# Swapping side chains on a nanobody against a RelE/ParE toxin

The target was a type II toxin-antitoxin system RelE/ParE family toxin from the Bacteroidota/Chlorobiota group.

Target sequence: MEYYQEAWDFLMRVDEKTRAKIADNITKASCTLDPKLLKKLTGEVWEFRTLYNSKQYRMLAFWDKRDKEQTLVIATHGFVKKVGKVPQKEIDKTTNIMKEYFNNKK

Starting nanobody, numbered sequentially along the chain: DVQLVESGGGVVQPGGSLRLSCVASGYDLKDYRVGWYRQAPGKEREKVAHIDFLGNTSYADSAKGRFTISRDESKNTVYLQMNSLRPEDTAAYYCRASRFIGSESYWGQGTLVTVSS

The predicted pose of the binder on its target:
């Protein structure tokens, strides 16, 4: 998994116990198709999901499948979800980052 | 400054094992995505394995099931355990560290692995 700066900053701001729970759930999502851990939001945007200490943590991501030897998961940013749906602005942010990611040369 | 030093390379027979080490100084590797790469003579450098700062691992298809990447935070070290080695694994092996997409990458000097009868 690779991280944009905002995703990295988010994970560094949470305490170590919260970070460990997020890490465990990401690992479980790679082994198990559980919608409590990983859910498609729209188009190519996915959310990693963690419920910990009554807070709903989200990390939005997309996949880079261009390398036949290795699929990359690209995390764009994280947040604590409030009541209701994931705000459209968060989905749009990931969509825009994904478009720029695939338009950039390595 | 981040400095990375690889060790553990050598000559081994097919089917053998080696453990490579990547030791960092000047910072804490737990905050970094660390990868192992290899380059055989006349070939392009290729990804082998990665471990991110959350501990999630990934492997190239050629390494899956034979190689294991791990981190020991107490020693500020990332390992590559290489089992069931084959002649095509012969290469210079490098570790690379970075934090996030667009941040600066740091490379070690490399350690040579030779697999031959």
């Amino acid at each position: 998994m690779e991280y944009y700066q905002e995703a990295w900053d988010f994970l560094m701001r949470v305490d170590e116990k919260t970070r460990a729970k997020i890490a465990d759930n990401i690992t479980k999502a790679s082994c198990t198709l559980d919608p409590k851990l990983l859910k498609k939001l729209t188009g190519e945007v996915w959310e990693f999901r963690t419920l910990y200490n009554s807070k709903q943590y989200r990390m939005l991501a997309f996949w880079d499948k261009r390398d036949k030897e290795q699929t990359l998961v690209i995390a764009t940013h994280g947040f604590v979800k409030k009541v209701g749906k994931v705000p459209q602005k968060e989905i749009d942010k990931t969509t825009n980052i994904m478009k720029e990611y695939f338009n950039n040369k390595k | 400054d981040v400095q990375l030093v690889e060790s553990g390379g050598g000559v081994v027979q097919p089917g053998g094992s080696l453990r490579l080490s990547c030791v960092a100084s000047g910072y804490d590797l737990k905050d970094y995505r660390v990868g192992w790469y290899r380059q055989a003579p006349g070939k392009e450098r290729e990804k082998v394995a990665h471990i991110d700062f959350l501990g999630n691992t990934s492997y190239a298809d050629s390494a899956k099931g034979r190689f294991t990447i791990s981190r020991d935070e107490s020693k500020n070290t990332v390992y590559l355990q290489m089992n069931s080695l084959r002649p095509e694994d012969t290469a210079a092996y490098y570790c690379r560290a970075s934090r996030f997409i667009g941040s600066e990458s740091y490379w070690g000097q490399g350690t040579l692995v030779t697999v031959s009868s």

All structures and binding outcomes here were computed, and none was measured.

Design 1. The binder took three swaps: p.Phe53Tyr, p.Phe100Leu and p.Ile101Ala. In CDR2, Phe53 had nestled against target Tyr3, Trp8, Leu11 and Met12. In CDR3, Phe100 had touched target Gln5 and Trp8, while Ile101 lay along Glu2, Tyr3 and Tyr4, hydrogen bonding backbone to backbone with Tyr3. Next to the starting design, our incumbent, the variant was predicted to bind far worse. It found no reliable pose, and no single swap could be blamed.

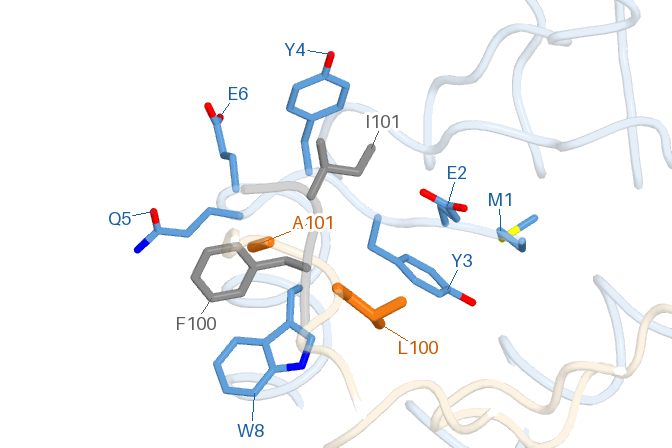
The p.Ile101Ala and p.Phe100Leu swaps are laid onto the earlier pose near target Glu2, Tyr3, Tyr4, Gln5 and Trp8, with old side chains gray, new ones orange and target residues blue. These views use one predicted model apiece and draw its polar contacts as dashes; the text follows the consensus of the predictions, so the two can differ.

Design 2. Next came p.Arg33Gly, p.Arg99His and p.Phe100Met. Binder Arg33, in CDR1, had formed a salt bridge with target Glu2 and a hydrogen bond to the Met1 backbone. Arg99 and Phe100 had both leaned on target Trp8. Predicted engagement waned sharply, leaving no trustworthy pose. Losing a charge pair and an aromatic ring together may have been too much.

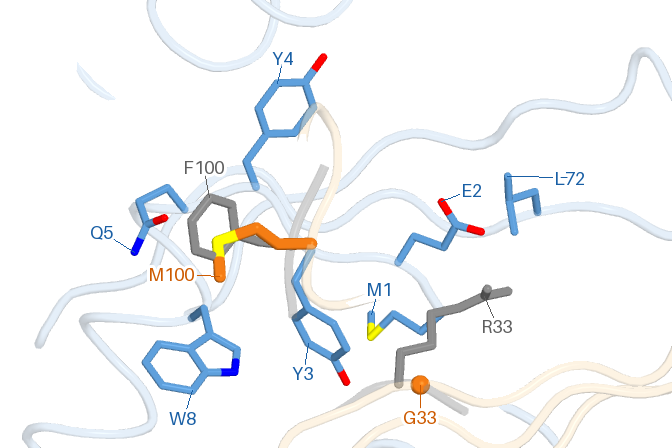
The p.Phe100Met and p.Arg33Gly swaps appear with target Met1, Glu2, Gln5 and Trp8.

Design 3. Here p.Phe100Leu stood alone, replacing the binder ring that met target Gln5 and Trp8. With it applied, predicted binding went far down, and the complex could not be placed with confidence. Leucine is hydrophobic too, so the position probably needed something more, such as a broad, flat face against the tryptophan.

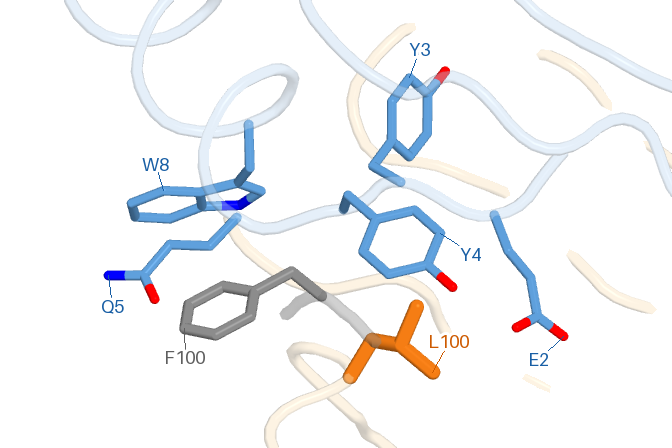
The p.Phe100Leu swap is overlaid on the earlier pose beside target Gln5 and Trp8.

Design 4. The swap p.Asn56Ile changed a CDR2 residue that had hydrogen bonded to target Thr27. What came out was an improvement in predicted binding, and this design became the incumbent. Ile56 gave up the bond and settled against target Ile26. Burying nonpolar surface on that helix was probably worth more than a polar contact that water could also supply.

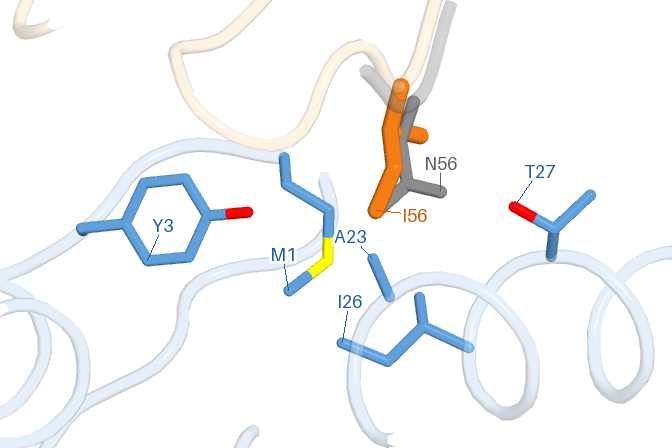
The p.Asn56Ile swap is shown with target Ile26 and Thr27.

Design 5. With p.Arg99Lys, the binder exchanged one positive residue for another where it rested on target Trp8. Predicted affinity was neither clearly gained nor lost, so the incumbent stayed. Lys99 touched the same tryptophan, suggesting that either long, cationic side chain could lie against the ring.

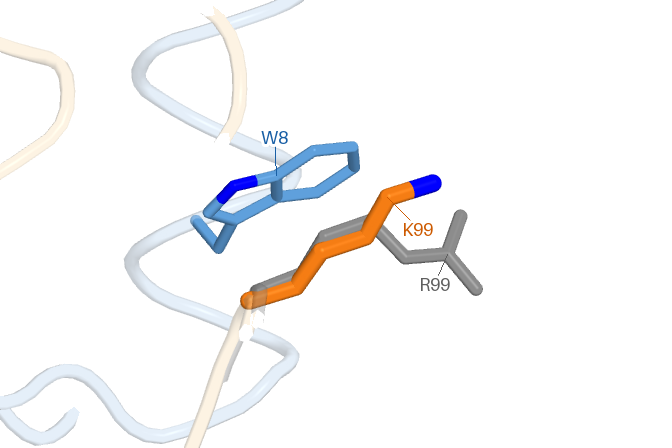
The p.Arg99Lys swap is shown beside target Trp8.

Design 6. Three CDR2 swaps came together: p.Asp52Met, p.Leu54Gly and p.Tyr59Pro. Binder Asp52 had hydrogen bonded to target Tyr3, Leu54 had sat among Tyr3, Leu11, Arg19 and Ala23, and Tyr59 had only grazed Glu69 and Gln70. Compared with the incumbent, the variant was expected to bind far worse. No dependable pose emerged. A lost hydrogen bond, an emptied pocket or a proline distorting the backbone could each have contributed.

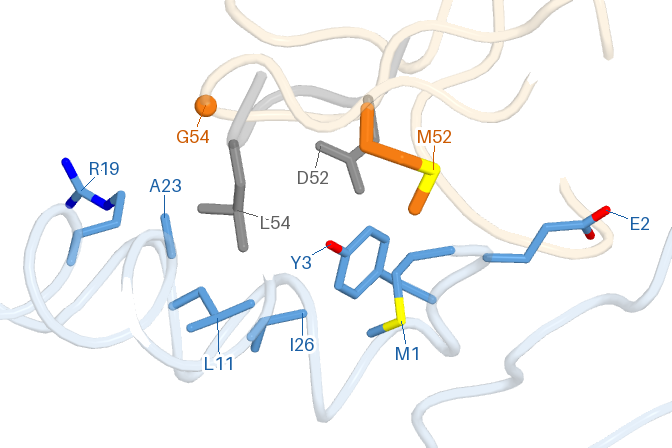
The p.Leu54Gly and p.Asp52Met swaps are laid onto the earlier pose near target Tyr3, Leu11, Arg19 and Ala23.

Design 7. This one combined p.Arg33Ile, p.Arg99Lys and p.Ile101Asp, at binder positions that had contacted target Met1 and Glu2, Trp8, and Glu2 through Tyr4, respectively. Modelled engagement fell away steeply, with no convincing pose. Lys99 had been tolerated alone, so suspicion fell on the other swaps, which removed Glu2's positive partner and put a negative charge nearby.

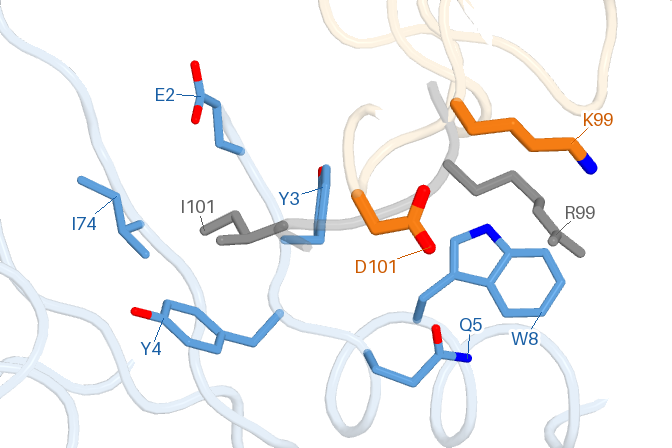
The p.Ile101Asp and p.Arg99Lys swaps appear with target Glu2, Tyr3, Tyr4 and Trp8.

Design 8. The swap p.Phe100Ser put a small polar group in place of the binder ring touching target Gln5 and Trp8. Predicted binding went down. Ser100 touched target Tyr4 and hydrogen bonded to Gln5, but did not reach Trp8. Elsewhere, binder Lys47 met target Gln70 and binder Ile101 met target Ile74. These additions apparently could not replace the ring. The contacts did not settle why serine cost less than leucine.

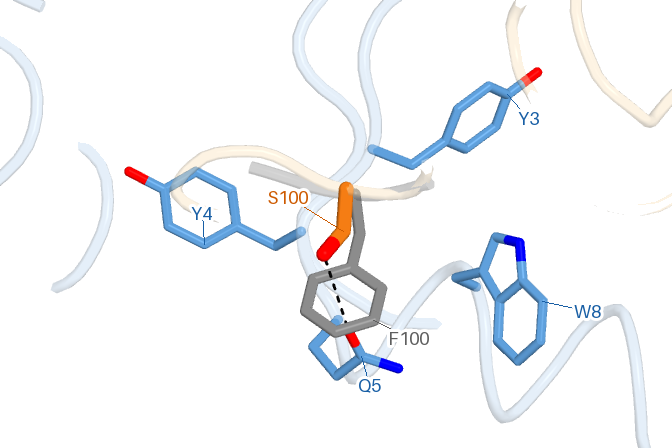
The p.Phe100Ser swap is shown with target Tyr4, Gln5 and Trp8.

Design 9. Then came p.Ile101Lys, where the binder's isoleucine had run along target Glu2, Tyr3 and Tyr4. The result was a decline in predicted binding. Lys101 kept the backbone bond to Tyr3 and touched Tyr4 and the target's own Tyr101, but no longer packed against Glu2 or Tyr3. A compact, branched side chain probably fitted this stretch more snugly.

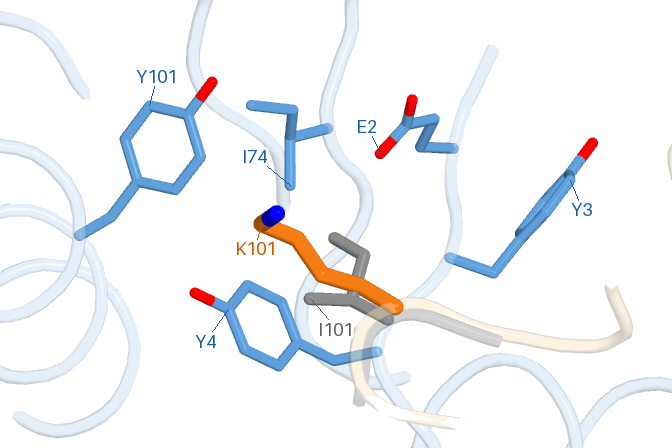
The p.Ile101Lys swap is shown with target Glu2, Tyr3, Tyr4 and Tyr101.

Design 10. The swap p.Leu54Met altered the binder residue tucked among target Tyr3, Leu11, Arg19 and Ala23. Computed affinity stayed about level, and leucine was kept. Met54 traded contact with Tyr3 for target Ile22, seemingly an even exchange in this setting.

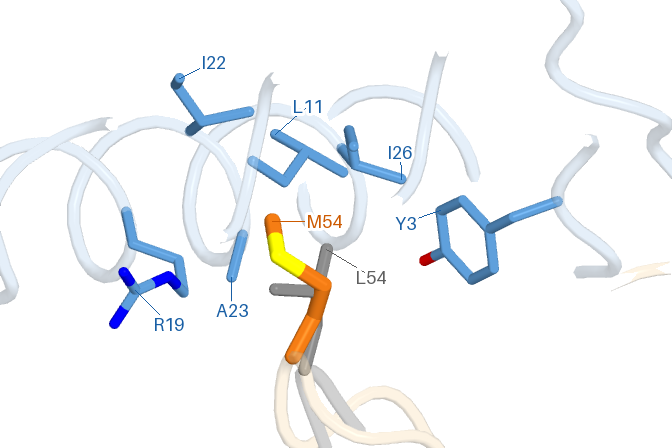
The p.Leu54Met swap sits among target Tyr3, Leu11, Arg19, Ile22 and Ala23.

Design 11. With p.Arg99Glu, the binder's charge was reversed beside target Trp8. Against the incumbent, this variant was predicted to bind far worse, and it had no credible pose. Since lysine had served about as well as arginine, positive charge likely mattered: a tryptophan's electron-rich face welcomes cations but offers little to a carboxylate.

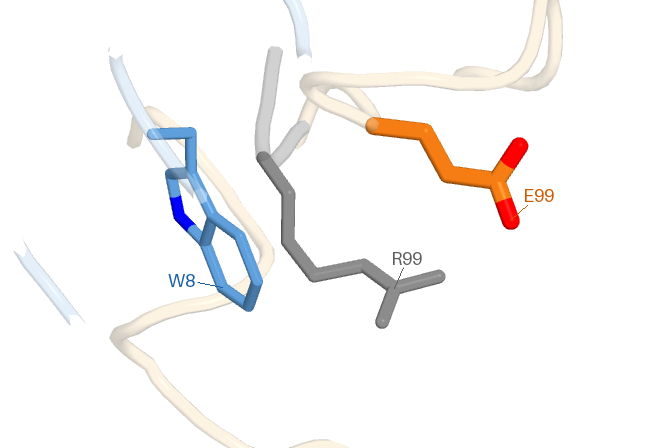
The p.Arg99Glu swap is overlaid on the earlier pose next to target Trp8.

Design 12. The swaps were p.Asp31Ile, p.Phe53Val and p.Phe100Tyr. Binder Asp31, in CDR1, had touched target Met12 and made a backbone hydrogen bond to Trp8, a residue both phenylalanines also contacted. Predicted engagement intensified, and all three swaps entered the new incumbent. Ile31 kept its predecessor's contacts and added packing against Trp8, Val53 touched only Tyr3, and Tyr100 spanned Tyr4, Gln5 and Trp8. Binder Asp52 gained a hydrogen bond to the target Met1 backbone, while framework Asp61 lost its backbone-to-backbone bond with target Glu69. Ile31 may have covered hydrophobic surface that Phe53 vacated, but no swap could be credited individually.

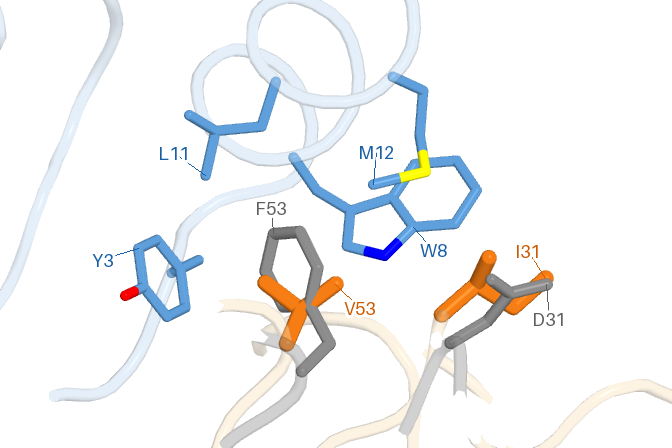
The p.Phe53Val and p.Asp31Ile swaps appear with target Tyr3, Trp8, Leu11 and Met12.

Design 13. The swap p.Leu54Met returned, now beside binder Val53, with leucine still contacting target Tyr3, Leu11, Arg19 and Ala23. This time predicted binding went down. Met54 kept those partners and added Ile22, but binder Asp52 lost its bond to target Met1. The longer side chain may have nudged the remodelled loop, disturbing a bond that the earlier incumbent had lacked.

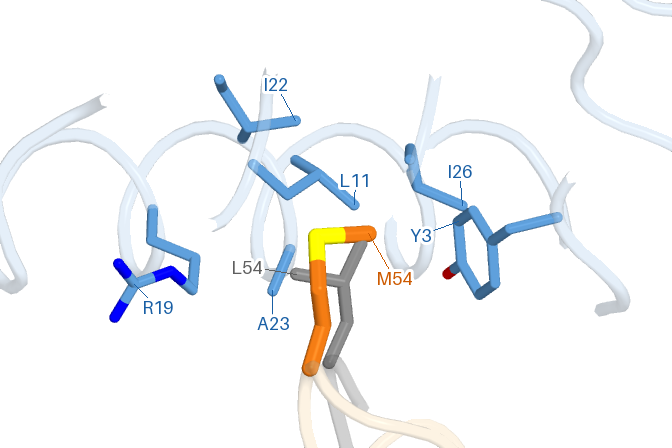
The p.Leu54Met swap is drawn with target Tyr3, Leu11, Arg19, Ile22 and Ala23.

Design 14. Next, p.Tyr100Gln replaced the binder ring spanning target Tyr4, Gln5 and Trp8. It brought a large decline in predicted binding. Gln100 still touched Tyr4 and Gln5 and hydrogen bonded to the latter, but lost Trp8, as serine had. Aromatic packing again looked more valuable than a polar bond here.

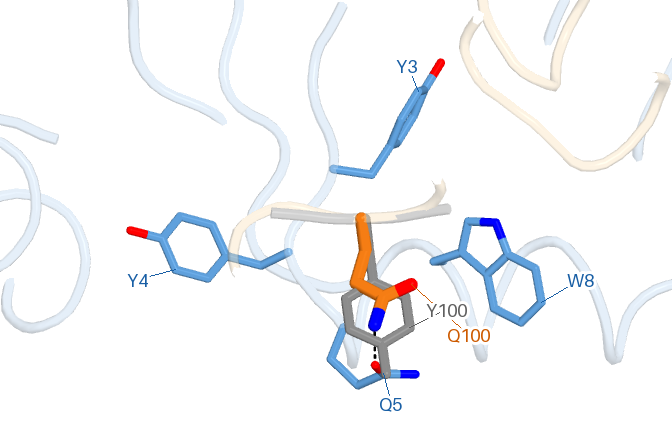
The p.Tyr100Gln swap is shown with target Tyr4, Gln5 and Trp8.

Design 15. The swap p.Ser98His changed a CDR3 residue with no lasting target contact. Predicted affinity was gained, making this the incumbent. His98 hydrogen bonded to target Glu2, and binder Ser58 recovered the bond to target Gln70 seen in the starting design. Histidine's longer reach probably let an idle position join the polar network around Glu2.

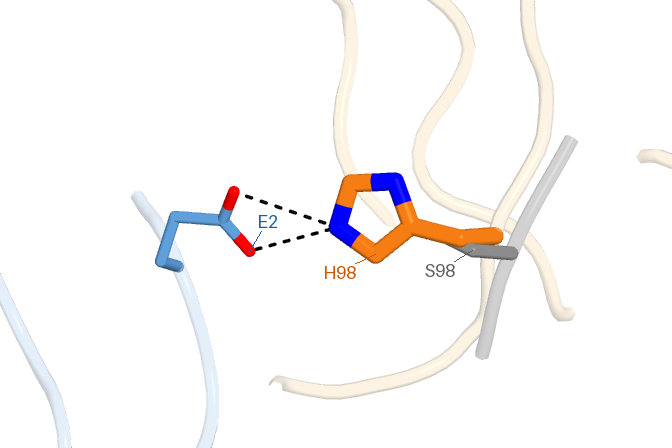
The p.Ser98His swap is shown beside target Glu2.

Design 16. With p.Arg33Leu, the binder changed the residue that salt bridged to target Glu2 and hydrogen bonded to the Met1 backbone. Next to the incumbent, the variant was predicted to bind far worse, with no well-defined pose. Leucine can make neither interaction, which likely explained the drop and echoed the combinations containing glycine or isoleucine here.

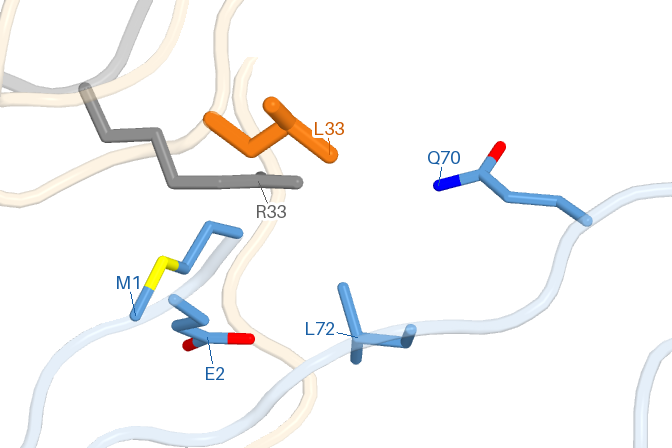
The p.Arg33Leu swap is shown near target Met1 and Glu2.

The best overall was design 15, carrying p.Asp31Ile, p.Phe53Val, p.Asn56Ile, p.Ser98His, p.Phe100Tyr and nothing else. Its interface was modelled with confidence, and it was predicted to bind far better than the start.

Final sequence: DVQLVESGGGVVQPGGSLRLSCVASGYDLKIYRVGWYRQAPGKEREKVAHIDVLGITSYADSAKGRFTISRDESKNTVYLQMNSLRPEDTAAYYCRAHRYIGSESYWGQGTLVTVSS

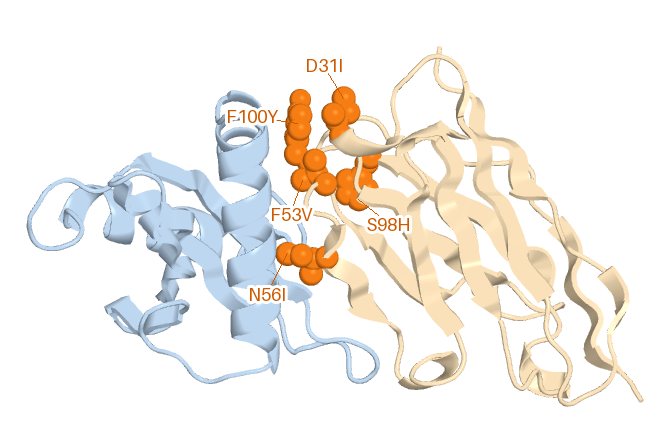
The whole final complex shows the target in pale blue, the binder in pale orange and the side chains that differ from the start as orange spheres.

The predictions favored a polar grip on the target's N-terminus. That meant binder Arg33 and His98 at target Glu2, Asp52 bonding to Met1 and Tyr3, and a branched hydrophobe, Ile101, lying along the Tyr3 backbone. At target Trp8, they favored an aromatic ring at binder position 100 and a long positive side chain at 99. Along the target's helices, they favored hydrophobic binder residues: Leu54 by Leu11 and Ala23, Ile56 on Ile26, and Ile31 with Val53, though that pair was only tested alongside Tyr100.

The swaps to avoid, by these predictions, were those that removed Arg33, made position 99 acidic, took the ring from position 100 or put a charge at 101. Methionine at 54 was neutral at best, and its cost depended on the rest of the binder.